The target is an SCP2 domain-containing protein from Actinomycetota.

Target sequence: MNDTRTIQFRVVMAKNDERVDGPDDADTVATIAKADAAMDPTVAFMRGKLKITGPTGPLFDALSSGRAAEVIARLLAG

Starting nanobody (VHH), numbered sequentially along the chain: QVQLVESGGGLVQAGGSLRLSCAASGSISSSDGAGWYRQAPGKQRELVAAITSLGRLYYADSVKGRFTLSRDNAKNTVYLQMNSLKPEDTAVYYCNVVSYGSYWGQGTQVTVSS

Predicted complex (target, then binder):
Amino acid sequence: MNDTRTIQFRVVMAKNDERVDGPDDADTVATIAKADAAMDPTVAFMRGKLKITGPTGPLFDALSSGRAAEVIARLLAG
Amino acid sequence: QVQLVESGGGLVQAGGSLRLSCAASGSISSSDGAGWYRQAPGKQRELVAAITSLGRLYYADSVKGRFTLSRDNAKNTVYLQMNSLKPEDTAVYYCNVVSYGSYWGQGTQVTVSS
Repeated sequence: MNDTRTIQFRVVMAKNDERVDGPDDADTVATIAKADAAMDPTVAFMRGKLKITGPTGPLFDALSSGRAAEVIARLLAG
Repeated sequence: QVQLVESGGGLVQAGGSLRLSCAASGSISSSDGAGWYRQAPGKQRELVAAITSLGRLYYADSVKGRFTLSRDNAKNTVYLQMNSLKPEDTAVYYCNVVSYGSYWGQGTQVTVSS
């Protein structure tokens, strides 16, 4: 089955300052604070630092493929 | 030295059940995150079930409703109950406990025949 669901990543740099990748109407939104964003995203998720809304599948796919790490690192760097 | 040892794998017919165990050599607690991963030949290792340090359970869509992660801190063990197994679940299964960092066990083979 092809998963057509979408995911948006957000890195919270400061209050009211978030860097965002992905559509605003994404099925899953994954959010991490700047302070935690250099951490391995799977570890961050397990520690409750990478938080999600919506279905789990898009996040798990992004973690497995390495895309979550690539996106979060890019957002953190600016 | 901290070690994780997975066990409980085996050969099972489709529709069957298996219970995997992940025994840690050191203590684990409810505040530690833990997860089960699997890797089929030629594929990336994928996260199939997780419990975060906040105690929330998450499952991959492909296993939701069929797999259940639990842990017994008194036994330093994390479990994965796998019901309604499918040939697509065939893989080596690994556990990881966050307080143990990047340590991986040797894995346990699960083979589901049609």

All structures and outcomes here are computed predictions, and none has been tested experimentally.

The first candidate, G35L+A50E+Y59S, underperforms in silico against the starting design, which remains the incumbent, or best design so far. In the starting binder, A50 of CDR2 rests against target M46, G35 of CDR1 grazes the same methionine, and Y59 of CDR2 lightly touches target T56 and F60. The candidate cannot be placed reliably on the target. A charged glutamate beside a nonpolar methionine is a plausible cause, but the three changes cannot be separated.

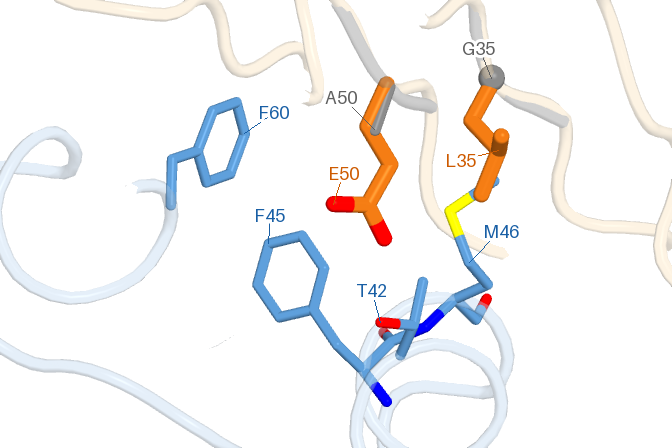
A50E and G35L are overlaid on the earlier pose near target T42, F45, M46 and F60, with old side chains gray, new ones orange and target residues blue. The close-ups each come from a single predicted structure, whose polar contacts are dashed; a bond that most other predictions lack is treated as absent in the text.

T52I is predicted to weaken binding. The binder's T52, in CDR2, lies against target F45 and M46, and with isoleucine there the complex has no dependable pose. Both side chains branch at the beta carbon, but isoleucine is larger and lacks the hydroxyl. Even beside hydrophobic partners, threonine's size or polarity may be what fits.

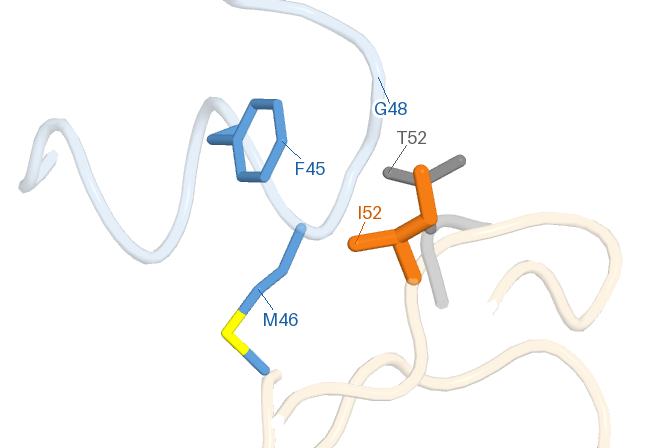
T52I is shown with target F45, M46 and G48.

With Y58K, predicted binding is weaker. The binder's Y58, also in CDR2, lays its ring against target F45, I52, T56 and F60, a largely nonpolar patch. The lysine version has no well-defined binding mode. A flexible chain ending in a charge is probably a poor substitute for a broad aromatic face here.

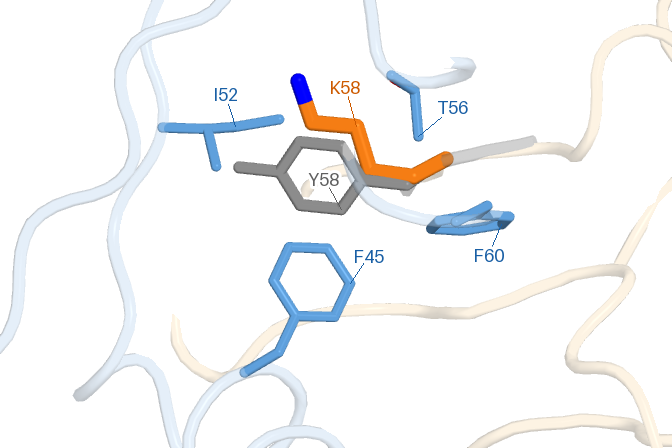
Y58K is shown among target F45, I52, T56 and F60.

S53N+Y58L+Y59L underperforms the incumbent in silico. The binder's S53 forms a backbone-to-backbone hydrogen bond with target M46, and it both leans on target R47 and hydrogen-bonds to that residue's backbone. The candidate enlarges this serine and replaces two CDR2 rings with leucines, after which its placement is uncertain. Losing the well-packed ring at position 58 may matter, though no single change is isolated.

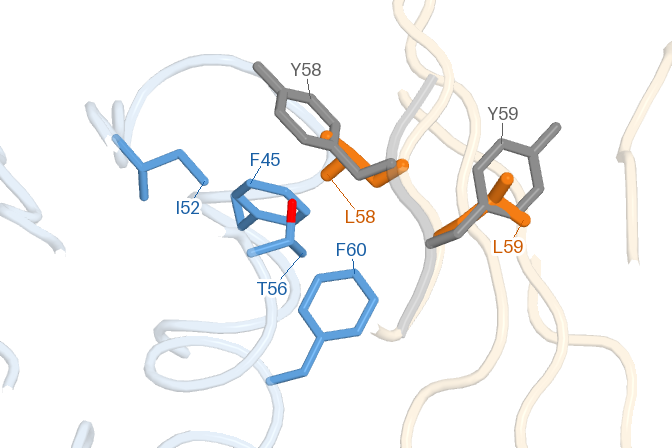
Y58L and Y59L are overlaid on the earlier pose beside target F45, I52, T56 and F60.

Predicted binding is weaker for G33S+A34W+V98R. The incumbent's G33 and A34, in CDR1, only brush target M46, while its V98, in CDR3, sits against target M46 and R47. No trustworthy arrangement emerges for the candidate. An arginine at 98 could be repelled by target R47, and a tryptophan at 34 could be too bulky for its surroundings; either or both might contribute.

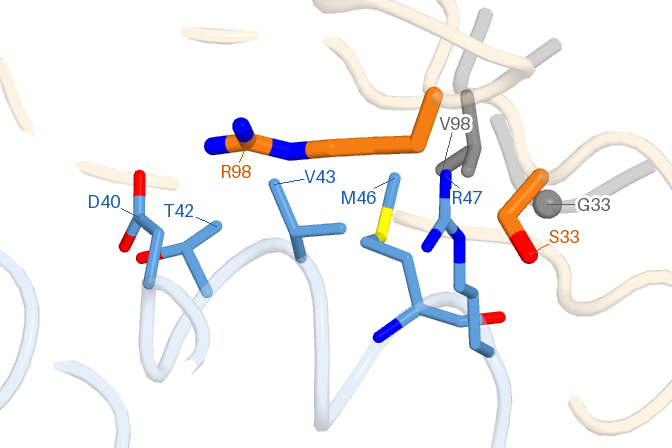
V98R and G33S are superimposed on the earlier pose with target D40, T42, V43, M46 and R47.

G33L, made alone, is predicted to weaken binding. Leucine might seem a natural way to extend the binder's marginal contact with target M46, yet the candidate has no reliable pose. The space may be too small for leucine, or CDR1 may not accept so large a side chain in its present shape.

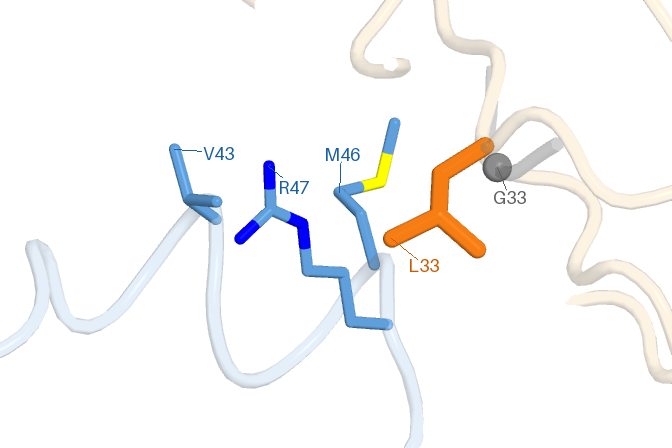
G33L is overlaid on the earlier pose near target V43, M46 and R47.

Y100G outperforms the starting design in silico and becomes the incumbent. The binder's Y100, in CDR3, has no consistent contact with the target, whereas the glycine replacing it forms a backbone hydrogen bond to target R47. Glycine permits backbone angles that other residues disfavor, which may let the loop turn toward the arginine. Removing a side chain can thus add an interaction.

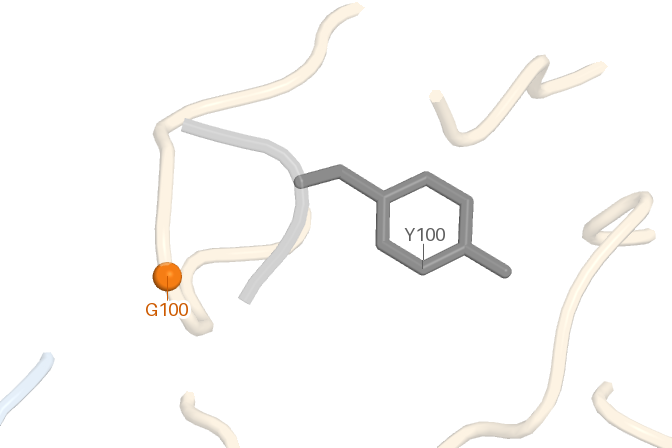
Y100G is shown with the old binder laid onto the new pose and no target residue near enough to draw.

S102T leaves predicted binding about the same and is not kept. The binder's S102, in CDR3, skims target V43; threonine does likewise and also just reaches target R47. Meanwhile, the hydrogen bond from the binder's G100 backbone to target R47 disappears. Small gains and losses may cancel, or that bond may not be the whole reason glycine helps.

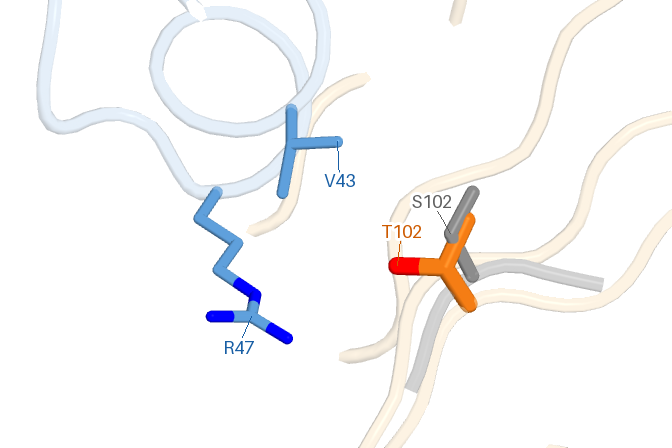
S102T is shown beside target V43 and R47.

For G33A+R56H+Y58L, predicted binding is much weaker. In the incumbent, G33 is at the edge of contact with target M46, R56 of CDR2 has no steady partner, and Y58 covers the patch around target F45 and I52. The candidate cannot be positioned with confidence. Both candidates containing Y58L fare poorly, which suggests that leucine cannot stand in for the ring, although each carries other changes too.

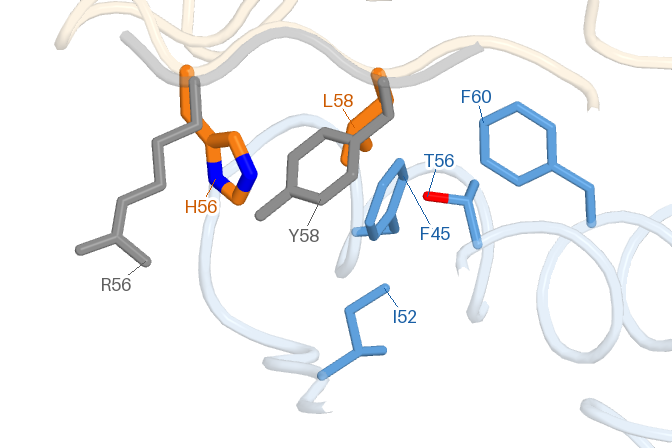
Y58L and R56H are overlaid on the earlier pose with target F45, I52, T56 and F60.

L54Y is predicted to weaken binding greatly. The binder's L54, in CDR2, rests on target G48, a loop residue whose lack of a side chain allows close approach to the backbone. With tyrosine, the binding mode becomes uncertain. Its long, rigid ring may not fit where leucine does.

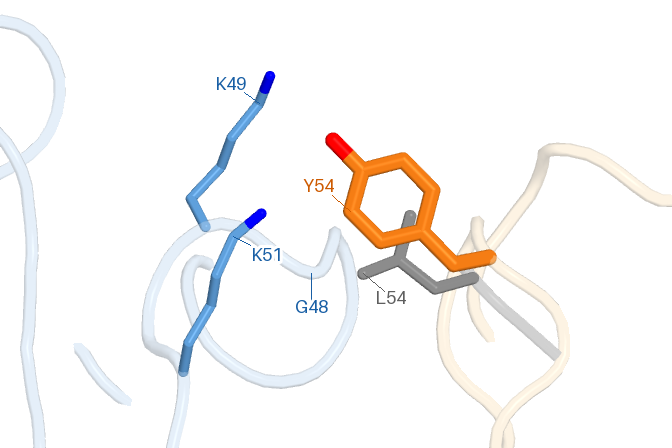
L54Y is shown with target G48, K49 and K51.

Y59G underperforms in silico. The binder's tyrosine makes only glancing contact with target T56 and F60, and glycine gains a backbone hydrogen bond to that threonine, so the contacts do not explain the result. Perhaps the tyrosine supports the nanobody's own structure, which glycine would loosen.

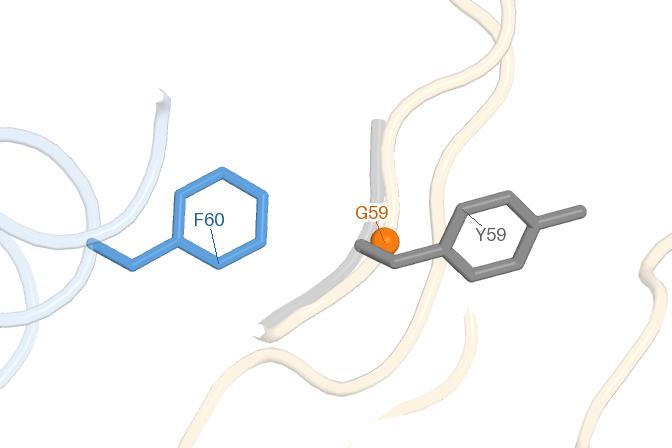
Y59G is shown near target F60.

S53E is predicted to strengthen binding greatly, and it joins Y100G in the incumbent. Glutamate keeps the backbone-to-backbone hydrogen bond with target M46 and still lies against target R47, but gives up serine's bond to the R47 backbone. Elsewhere, the binder's Y59 gains a backbone hydrogen bond to target T56, and its Y58 loses contact with target F60. A negative charge near the arginine is a likely benefit, although this model shows no salt bridge between them.

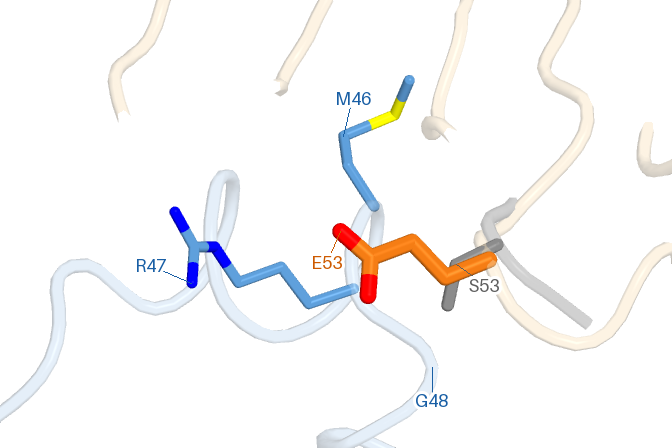
S53E is shown with target M46, R47 and G48.

With L54I, predicted binding is weaker than the new incumbent's. Isoleucine sits against target G48 just as leucine does, so the contacts offer no explanation. Taken with the tyrosine result, this suggests that binder position 54 is sensitive to shape, down to where the side chain branches.

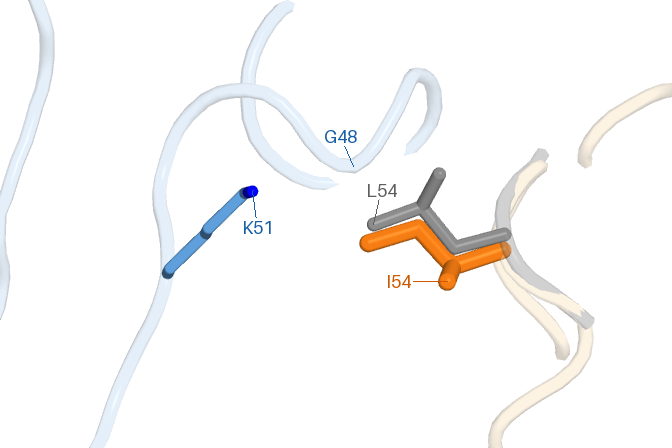
L54I is shown beside target G48 and K51.

G33A+Y58F+S102N outperforms the incumbent in silico, and all three changes are carried forward. The binder's A33 now packs against target M46, which glycine only grazed. Its F58 keeps the ring's contacts with target F45, I52 and T56 without the hydroxyl, and its N102 remains at the fringe of target V43. A methyl group at 33 may fill a space too small for leucine, while phenylalanine may suit the nonpolar patch, but the gain belongs to the set as a whole.

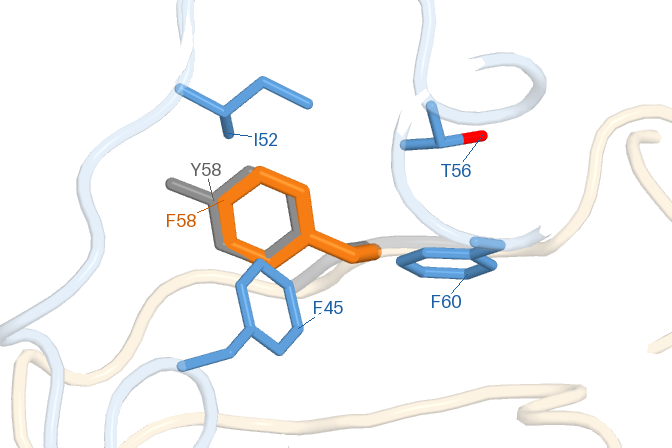
Y58F is shown among target F45, I52, T56 and F60.

E53I underperforms in silico by a wide margin. In the current incumbent, E53 forms a salt bridge with target R47, besides lying against it and sharing a backbone hydrogen bond with target M46. The isoleucine candidate has no convincing pose. Isoleucine cannot pair with the arginine's charge, and its branching may also strain the loop.

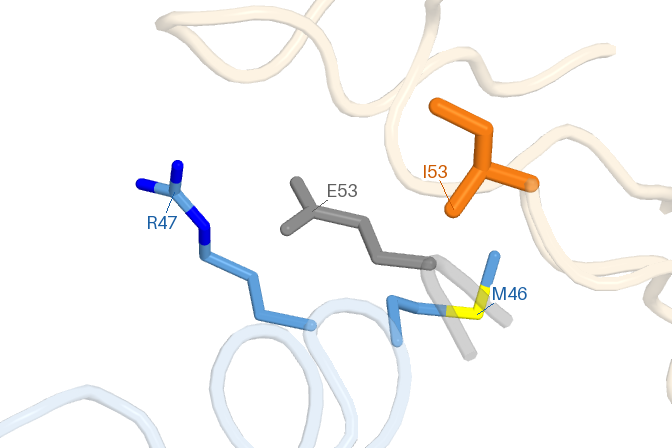
E53I is overlaid on the earlier pose with target M46 and R47.

E53S, which restores the starting residue, makes predicted binding much weaker. Serine is accommodated in the earlier designs, but here the binder can no longer be placed reliably. Since both a nonpolar and a small polar replacement do poorly, glutamate's charge and its reach toward target R47 are probably what count.

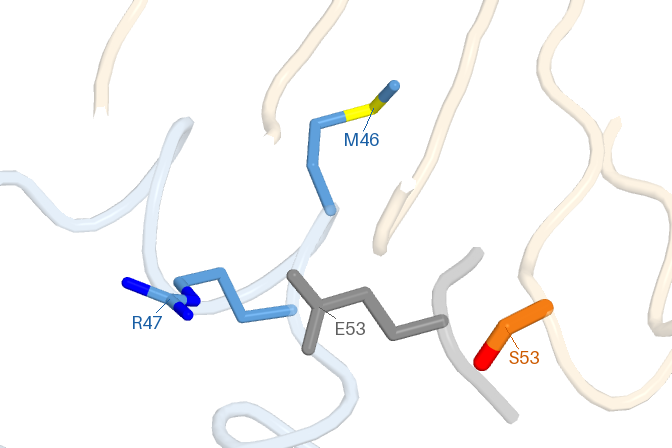
E53S is superimposed on the earlier pose beside target M46 and R47.

Y59W is predicted to weaken binding sharply. The backbone hydrogen bond from this position to target T56 survives, and the binder's F58 gains contact with target F60. However, its E53 loses the salt bridge to target R47, and its framework residue D61 loses hydrogen bonds to target T56 and the backbone of target G57. The larger ring seems to shift the binder, trading polar interactions for a little packing.

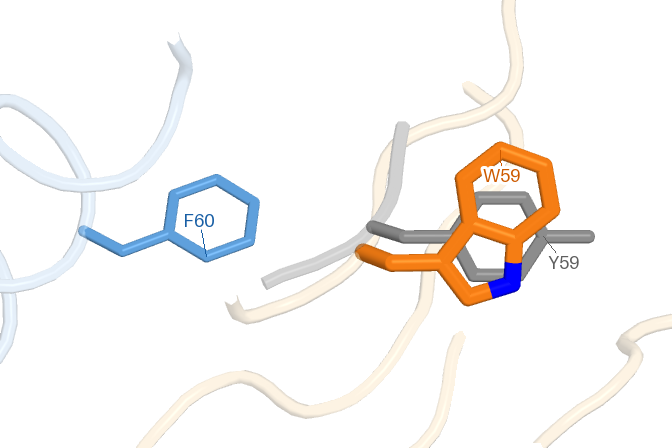
Y59W is shown near target F60.

L54G+Y59W+S99E underperforms in silico, so the incumbent stands. The binder's G54 gives up leucine's contact with target G48, W59 keeps the backbone bond to target T56, and E99 in CDR3 forms a backbone hydrogen bond to target R47, which serine only brushed. The binder again loses E53's salt bridge and D61's bond to target G57. The setback is smaller than with Y59W alone, so one or both of the other changes may partly compensate.

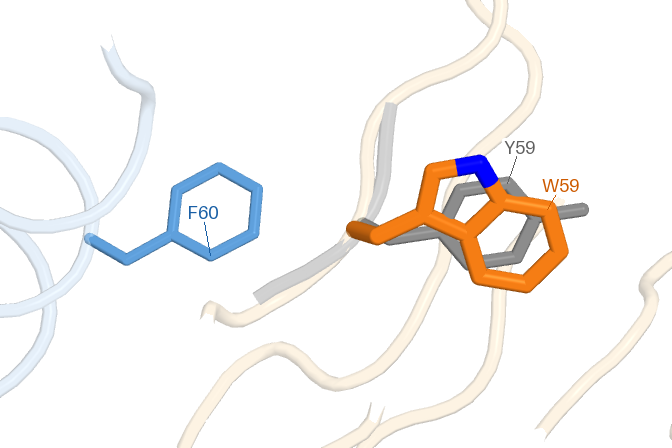
The Y59W change of this candidate is shown with target F60.

The best design overall is G33A+S53E+Y58F+Y100G+S102N, with a confidently modelled interface and much stronger predicted binding than the start.

Final sequence: QVQLVESGGGLVQAGGSLRLSCAASGSISSSDAAGWYRQAPGKQRELVAAITELGRLFYADSVKGRFTLSRDNAKNTVYLQMNSLKPEDTAVYYCNVVSGGNYWGQGTQVTVSS

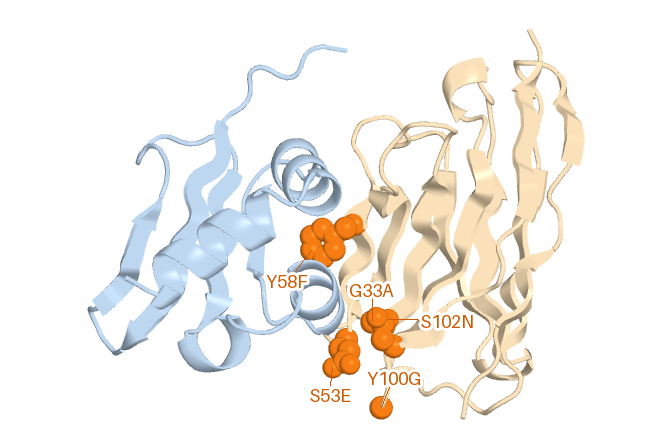
The whole final complex is shown with the target pale blue, the binder pale orange and the side chains that differ from the start as orange spheres.

The predictions favor a binder that surrounds the target's helical F45, M46 and R47, largely through CDR2. Around target M46 they favor compact side chains: A33, A50, T52 and V98. Target R47 is best served by glutamate at binder position 53, which supplies a salt bridge while its backbone bonds to target M46. Leucine is preferred at binder position 54, against target G48. Glycine is favored over tyrosine at 100, although its hydrogen bond is not among the final contacts.

On the target's F45, I52 and T56 patch, the predictions favor an aromatic ring at binder position 58, with tyrosine retained next door at 59. The framework contributes as well, though no candidate varies these residues: Y37 meets target T42, Q44 meets target S64, L47 and A60 lie against target F60, and D61 pairs with target R5 and bonds to target T56 and G57, despite the like charge of target D3 nearby.

The predictions disfavor leucine at binder position 33, isoleucine at 52, loss of the charge at 53, tyrosine or isoleucine at 54, loss of the ring at 58, and glycine or tryptophan at 59. Overall, they favor close fit and a well-placed negative charge over added hydrophobic bulk.